# Replacements in a minibinder against a Sel1 repeat protein

The binder covered a largely helical surface of a Sel1 repeat family protein from Flavobacterium pectinovorum, where leucines and tyrosines lay among polar and charged side chains. All structures and changes in binding described here were predicted, not measured.

Target sequence: MNTYKETRGILLMLYSEVELSEEKKLTFYNEYIYKIRKLAYSGNTDAQYDLAQHYEDIGFLGDPNPCFNNSKRFYWYLKAAKNNNGAAYNNLADLTERGDGCEMDLNKALDYYKKSMELGDALGKKNYKKMLRDLNKGGIYNAL

Starting 64-residue minibinder: MNLKGLVEILMHASGKSEAFLSDLVDAVIEDFDAEGKYPTVSQVKRAALKYLKALRAREEKENQ

Folding the sequences together gives this model.
């Protein structure tokens, strides 16, 4: 079984190969995702995050993603977040704030942004502070 | 993947320097902030890849 680092190397290679046709890039991408899925089911946190990204609305070449799946991206972001992936918490918070693939819940979204910040995610930190400001309308919200 | 991992992907996708791509990522984030919220990494990736695709097309035209 390939390590996550080896598997991520496939993704980096397909991006750097200017001469590859889109068909060939898709072939390498499918190999990458096949291996990512095995790693994600084995509990690898980075692979769980990458698998969630596979289900996003924009595909690996920047076009609309035919594999987009709202329920599956939420599921795999949750798995990665529970394994202490801070960026996954930021994605969960975004989805929860918008009610996208789940019931909208602003308090839960704020908690997810806070967890993202606590795990060192720069975007989660910025989103937490902004959402806290917005909810308090310039007041101080003390979450202790 | 965090912003550091995103910059790594963008370096491989574009051949641009880390400094250039960090500046691009910051500019993209500022655009989202002007719209009222900071983005996710996947949202930044989408916008950055779109920009880099356009930049590459312009550079290839200029080399003809």
């Amino acid at each position: 079984m390939n390590t996550y680092k080896e598997t991520r190397g496939i993704l980096l290679m397909l991006y750097s190969e200017v001469e590859l046709s889109e068909e060939k890039k898709l072939t390498f991408y499918n190999e990458y995702i096949y291996k990512i899925r095995k790693l994600a089911y084995s509990g690898n946190t980075d692979a769980q995050y990458d698998l969630a990204q596979h289900y996003e609305d924009i595909g690996f070449l920047g076009d609309p993603n035919p594999c987009f799946n709202n329920s599956k991206r939420f599921y795999w972001y949750l798995k990665a977040a529970k394994n202490n992936n801070g960026a996954a918490y930021n994605n969960l918070a975004d989805l929860t704030e918008r009610g996208d693939g789940c019931e909208m819940d602003l308090n839960k979204a704020l908690d997810y942004y806070k967890k993202s910040m606590e795990l060192g995610d720069a975007l989660g930190k910025k989103n937490y502070k902004k959402m806290l400001r917005d909810l308090n309308k310039g007041g101080i919200y003390n979450a202790l | 993947m965090n912003l550091k991992g995103l910059v790594e992907i963008l370096m491989h996708a574009s051949g641009k320097s880390e400094a250039f791509l960090s500046d691009l990522v910051d500019a993209v984030i500022e655009d989202f902030d002007a719209e009222g919220k900071y983005p996710t990494v996947s949202q930044v990736k989408r916008a950055a890849l779109k920009y880099l695709k356009a930049l590459r097309a312009r550079e290839e035209k200029e080399n003809q």

The binder's first helix lay against target R8, L12 and Y15. Its second helix reached target L123, the following loop met the region from N90 to K130, and its third helix touched Y15 and I58. Each variant was made from, and compared with, the working design, meaning the best design up to that point.

## Y38->L

With Y38->L in place, the binder was predicted to underperform the working design. The loop tyrosine had packed against target K126, N127 and K130, and the variant could not be placed with confidence. A broad ring can lie along the hydrocarbon stems of lysines, which the shorter leucine probably covered less well.

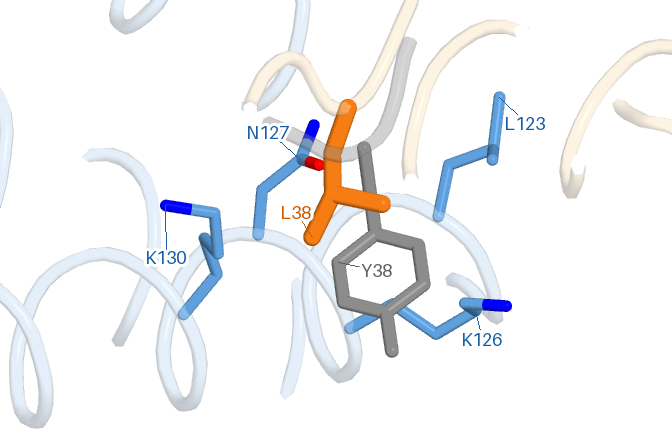
Y38->L beside target L123, K126, N127 and K130, with the old side chain gray, the new one orange and target residues blue. Each close-up shows one of several predicted models, with close polar atoms joined by dashes; the text counts only contacts that most of the models share.

## H12->L

The predicted outcome of H12->L was a large loss of affinity. This first-helix histidine had rested on target L12. Although pairing two leucines might seem favorable, no reliable pose emerged, suggesting that the flat shape or polarity of histidine mattered.

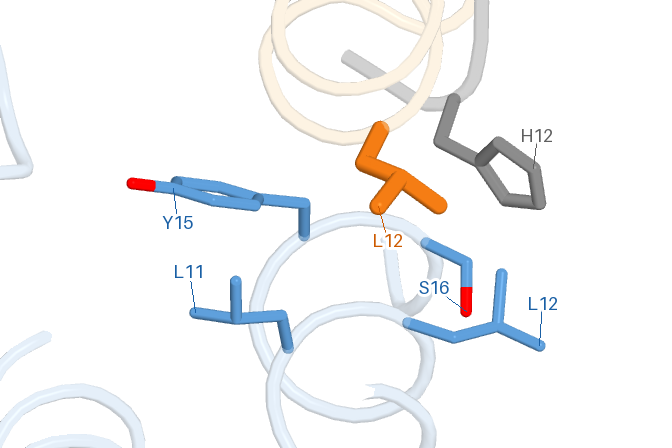
H12->L near target L11, L12, Y15 and S16.

## V41->I

Computed binding went down with V41->I. The valine, in the third helix, had only grazed target Y49 and L123. Isoleucine added a methylene group and left the complex uncertain, perhaps because the site had little spare room.

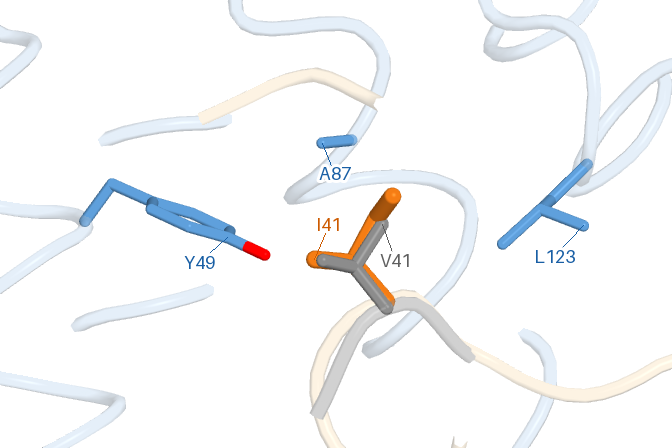
V41->I with target Y49, A87 and L123.

## G5->R/K45->I

G5->R/K45->I was flagged for a large predicted drop in affinity, with no dependable pose. The backbone of first-helix G5 had hydrogen-bonded to target R8, and third-helix K45 to target Y15. Arginine brought bulk and like charge toward R8, while isoleucine had no side-chain donor for Y15. Either could have been responsible.

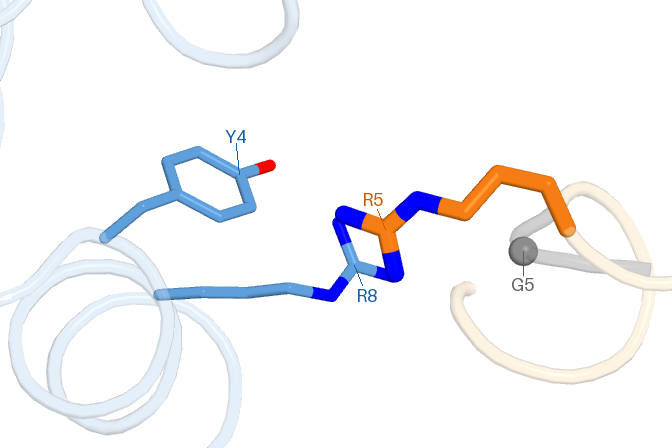
G5->R near target Y4 and R8, with the variant laid onto the earlier design's pose.

## E8->Y/T40->G

The binding prediction for E8->Y/T40->G was a large loss. E8, in the first helix, had formed a salt bridge with target R8 and packed on target L12, while loop residue T40 had rested against target N91 and D94. The variant, which gave no trustworthy pose, lacked both the charge and the threonine side chain, so their effects could not be separated.

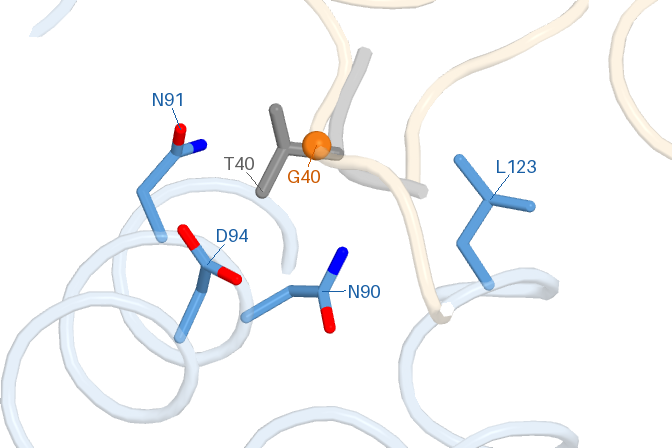
T40->G near target N90, N91, D94 and L123, with the variant laid onto the earlier design's pose.

## I9->T

Carrying I9->T, the binder appeared in the prediction to fall far short of the working design. The first-helix isoleucine had packed against target Y15, and no convincing arrangement was found with threonine. A smaller, polar side chain probably made a poor partner for the aromatic ring.

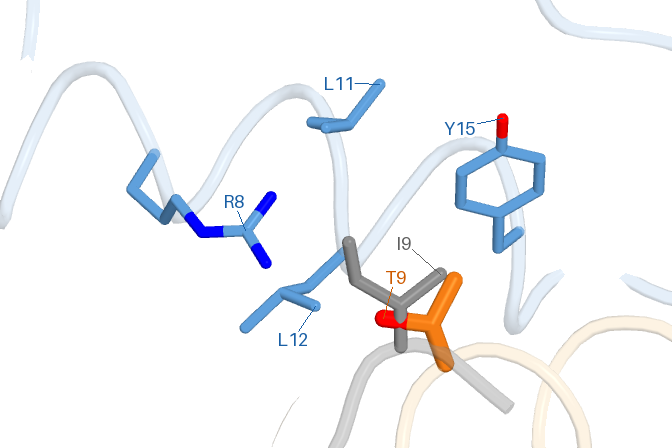
I9->T among target R8, L11, L12 and Y15.

## I9->V/H12->F

For I9->V/H12->F, the expected result was a steep loss of affinity. The original residues had met target Y15 and L12, respectively. Valine shortened the first, and phenylalanine replaced the second with a larger, nonpolar ring. Preserving the general shapes was not enough to retain a credible pose.

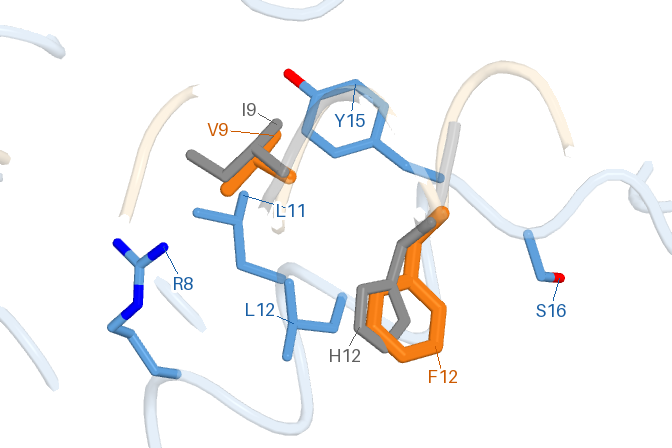
I9->V/H12->F with target R8, L11, L12, Y15 and S16.

## Y38->E

Modelled binding fell sharply with Y38->E. Glutamate might have paired with target K126 or K130, against which the tyrosine had packed, but the binder found no well-defined position. Together with the leucine result, this suggested that the site favored a broad ring over a simple complementary charge.

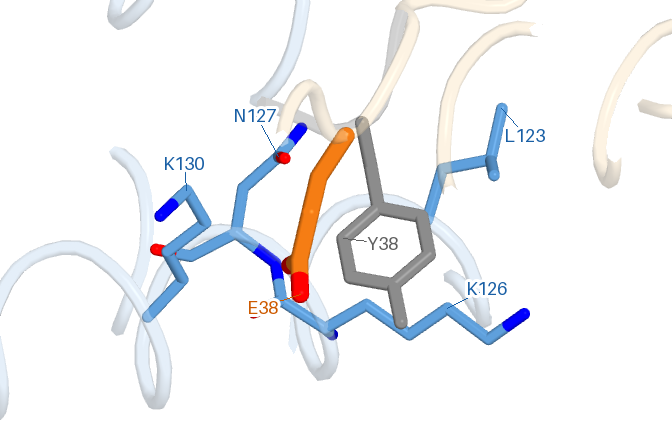
Y38->E facing target L123, K126, N127 and K130.

## E8->H/G36->S

A large predicted loss of affinity accompanied E8->H/G36->S, and the pose was unresolved. Histidine could not reproduce the salt bridge from E8 to target R8. G36 had only brushed target K130, but loop glycines often adopt backbone angles that serine tolerates poorly, so both replacements remained suspects.

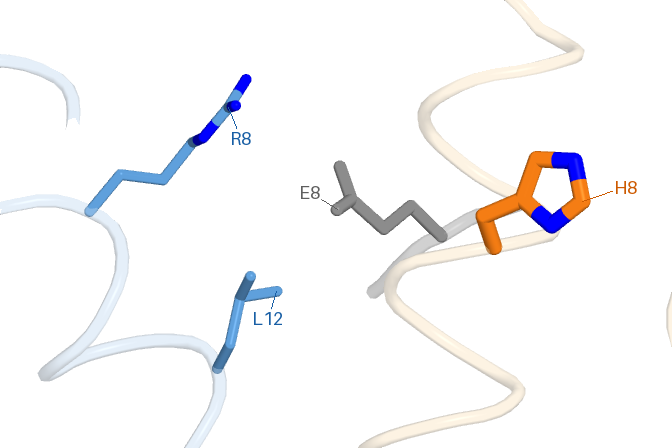
E8->H beside target R8 and L12.

## M1->R

The computed verdict on M1->R was a large loss. The terminal methionine had packed on target Y49 and hydrogen-bonded to it through the backbone. With arginine, no reliable complex was obtained. Its long, charged side chain may have been hard to accommodate near a surface that included target R8.

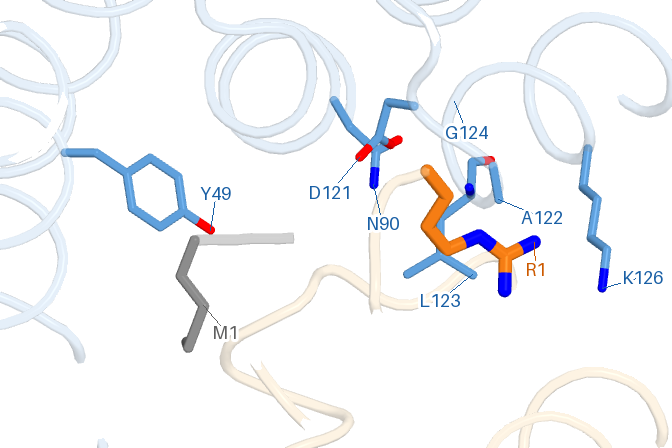
M1->R with target Y49, N90, D121, A122, L123, G124 and K126, the variant laid onto the earlier design's pose.

## A13->L/L49->Y

With A13->L/L49->Y, the binder was expected to perform far below the working design. First-helix A13 had packed against target Y15, and third-helix L49 had lightly touched target F60. Both replacements added bulk, and crowding at either site could explain the lack of a settled pose.

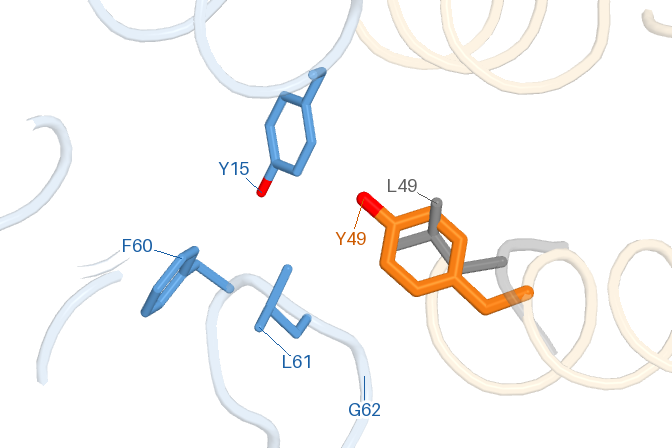
Binder L49->Y near target Y15, F60, L61 and G62.

## M1->N

The predicted outcome of M1->N was a gain of affinity. Asparagine gave up the methionine's packing and backbone hydrogen bond with target Y49 and made no lasting contact of its own. The contacts therefore did not explain the gain, although they suggested that the Y49 interaction was dispensable. This variant became the working design.

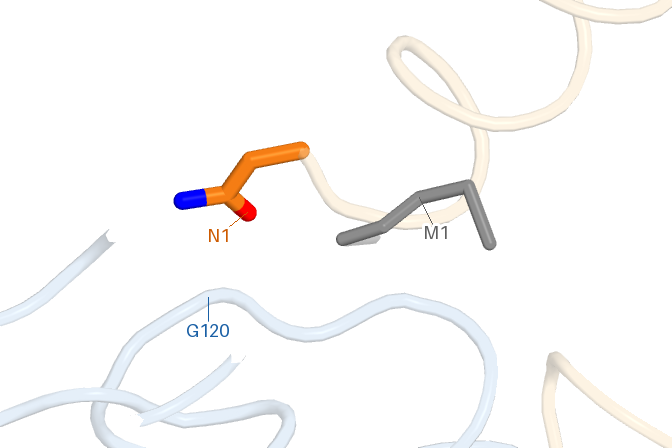
M1->N near target G120, with the old binder laid onto the new pose.

## I9->L

Predicted binding went down with I9->L. Leucine kept the isoleucine's packing on target Y15 and also reached target L12. The wider contact did not account for the decline, a reminder that touching more of a target need not mean fitting it better.

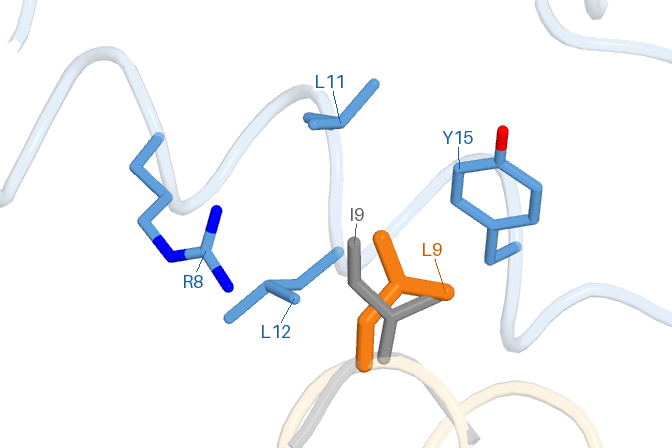
I9->L against target R8, L11, L12 and Y15.

## I9->L/D33->F

I9->L/D33->F was marked by a large computed loss of affinity, and its pose was uncertain. Besides altering the contact with target Y15, it removed a second-helix aspartate that had packed on target K126 and formed a salt bridge with K130. The result was worse than for I9->L alone, so phenylalanine seemed unhelpful in this background.

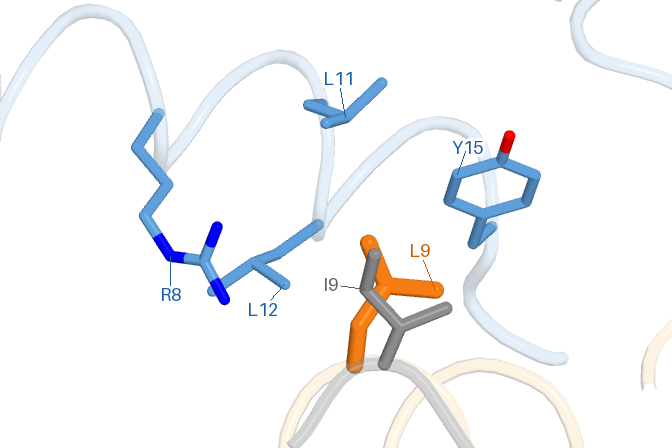
The I9->L replacement of this pair, with target R8, L11, L12 and Y15.

## H12->G/Y38->L

The binding forecast for H12->G/Y38->L was a large loss. In the working design, H12 packed on target L12 and S16, while Y38 lay against target E97, Y113, N127, K130 and M131 and hydrogen-bonded to D134. Removing both rings left no credible pose, consistent with the earlier sensitivity of each position.

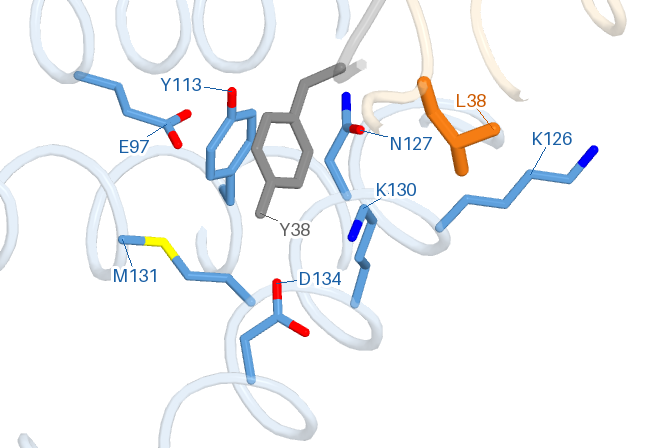
Y38->L amid target E97, Y113, K126, N127, K130, M131 and D134.

## N1->M/R56->K

With N1->M/R56->K in place, the modelled binder underperformed the working design. Where asparagine had made no stable contact, the restored methionine formed backbone hydrogen bonds to target Y49 and D50. In the third helix, lysine skimmed target V18 much as arginine had. Undoing M1->N may have contributed to the loss, but the contacts offered no clear cause.

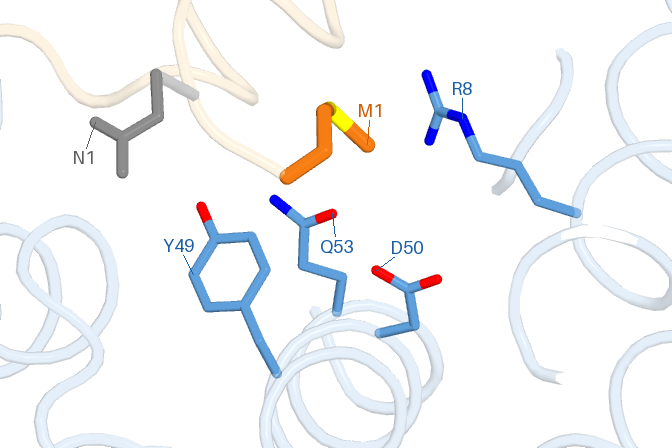
N1->M near target R8, Y49, D50 and Q53, with the old binder laid onto the new pose.

## I9->L/V41->T

For I9->L/V41->T, the predicted result was a gain of affinity. Leucine again packed on target L12 as well as Y15, and threonine, like valine, only grazed target Y49 and L123. Elsewhere, binder R46 gained a salt bridge with target D57, and E8 lost its packing on target L12.

Because I9->L alone had been unfavorable, V41->T made the difference in this background. Threonine added a hydroxyl without the extra bulk of isoleucine, and may have subtly adjusted how the binder sat. Both replacements entered the working design.

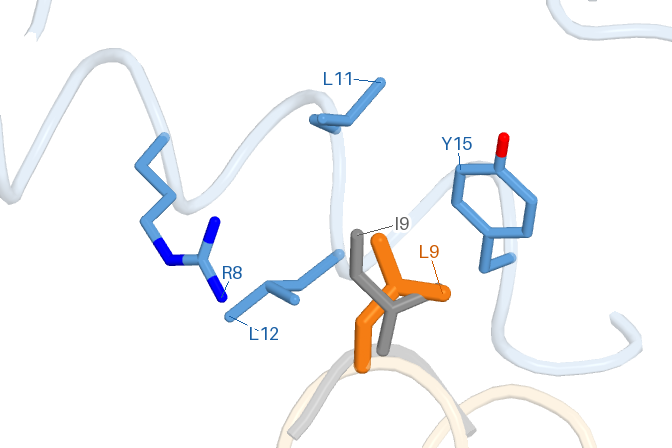
I9->L, made alongside V41->T, with target R8, L11, L12 and Y15.

## D31->N/K37->F

Expected binding dropped steeply with D31->N/K37->F, and the complex could not be modelled reliably. Second-helix D31 had made no persistent target contact, and loop residue K37 had only brushed target K130. Such sparse contacts explained little, though removing two charges and adding a bulky ring may have disturbed the loop leading to Y38.

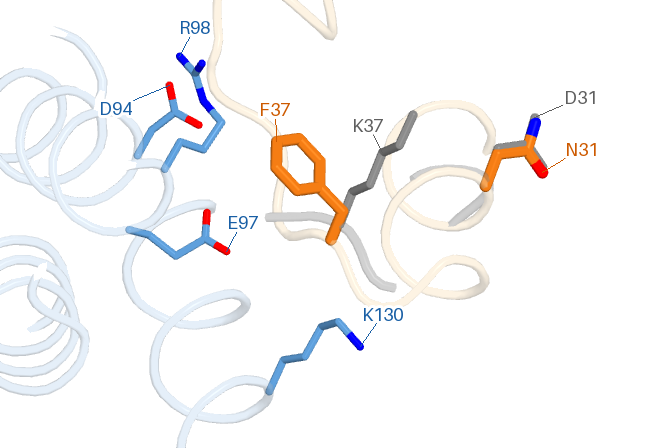
D31->N/K37->F with target D94, E97, R98 and K130, the variant laid onto the earlier design's pose.

## N1->M/D33->F

The binding prediction for N1->M/D33->F was a gain. Phenylalanine exchanged the aspartate's salt bridge with target K130 for packing on K126, N127 and K130. Methionine, replacing an unengaged asparagine, lightly touched target R8, L11, Y49, D50 and A87. Binder N2 lost its packing on target A87, and the bridge from R46 to target D57 disappeared.

The new ring plausibly covered the lysine stems, but neither replacement was isolated. Each had appeared in a poorer variant lacking T41, suggesting that their value depended on the surrounding sequence. Both were kept.

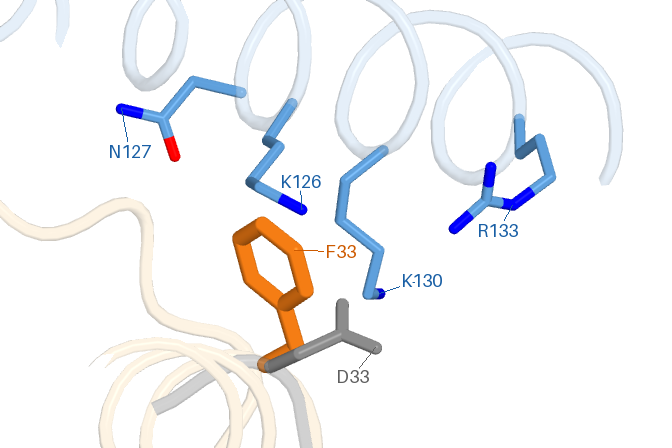
D33->F beside target K126, N127, K130 and R133.

## The resulting design

This last variant was the best overall, with a confidently modelled interface and predicted binding far better than at the start. Since position 1 had returned to methionine, its net replacements were I9->L/D33->F/V41->T.

Final sequence: MNLKGLVELLMHASGKSEAFLSDLVDAVIEDFFAEGKYPTTSQVKRAALKYLKALRAREEKENQ

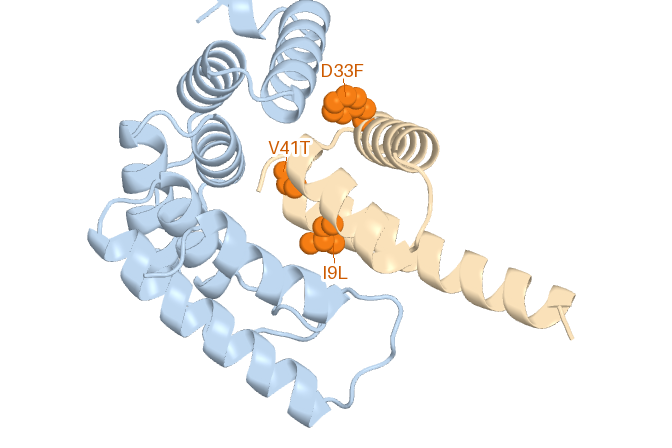
The final complex, with the target pale blue, the binder pale orange and side chains that differ from the start as orange spheres.

## What the target favored

At the target patch of R8, L12 and Y15, the predictions favored a closely fitted first helix: glycine at binder position 5, glutamate at 8 to pair with R8, isoleucine or leucine at 9, histidine at 12 and alanine at 13. Binder K45 and L49 also met Y15. The evidence for H12 and a sizeable hydrophobic residue at 9 came from single replacements, whereas the other positions were changed only in pairs.

Around target K126, N127 and K130, the predictions favored tyrosine at binder position 38, whose ring packed broadly while its hydroxyl could bond to target D134. Phenylalanine at 33 suited this patch in the company of M1, L9 and T41. Binder L3 and I29 covered target L123, D26 paired with K126, and the P39 backbone bonded to N127. Binder T40, S42 and R46 met target D94, Q53 and I58, respectively. Position 41 favored a compact side chain, with threonine preferred alongside L9.

The predictions argued against arginine at binder position 1, threonine at 9, leucine at 12, leucine or glutamate at 38, and isoleucine at 41. They also cautioned against judging a replacement in only one background, since every replacement in the final design except V41->T had first appeared in a variant predicted to bind less well.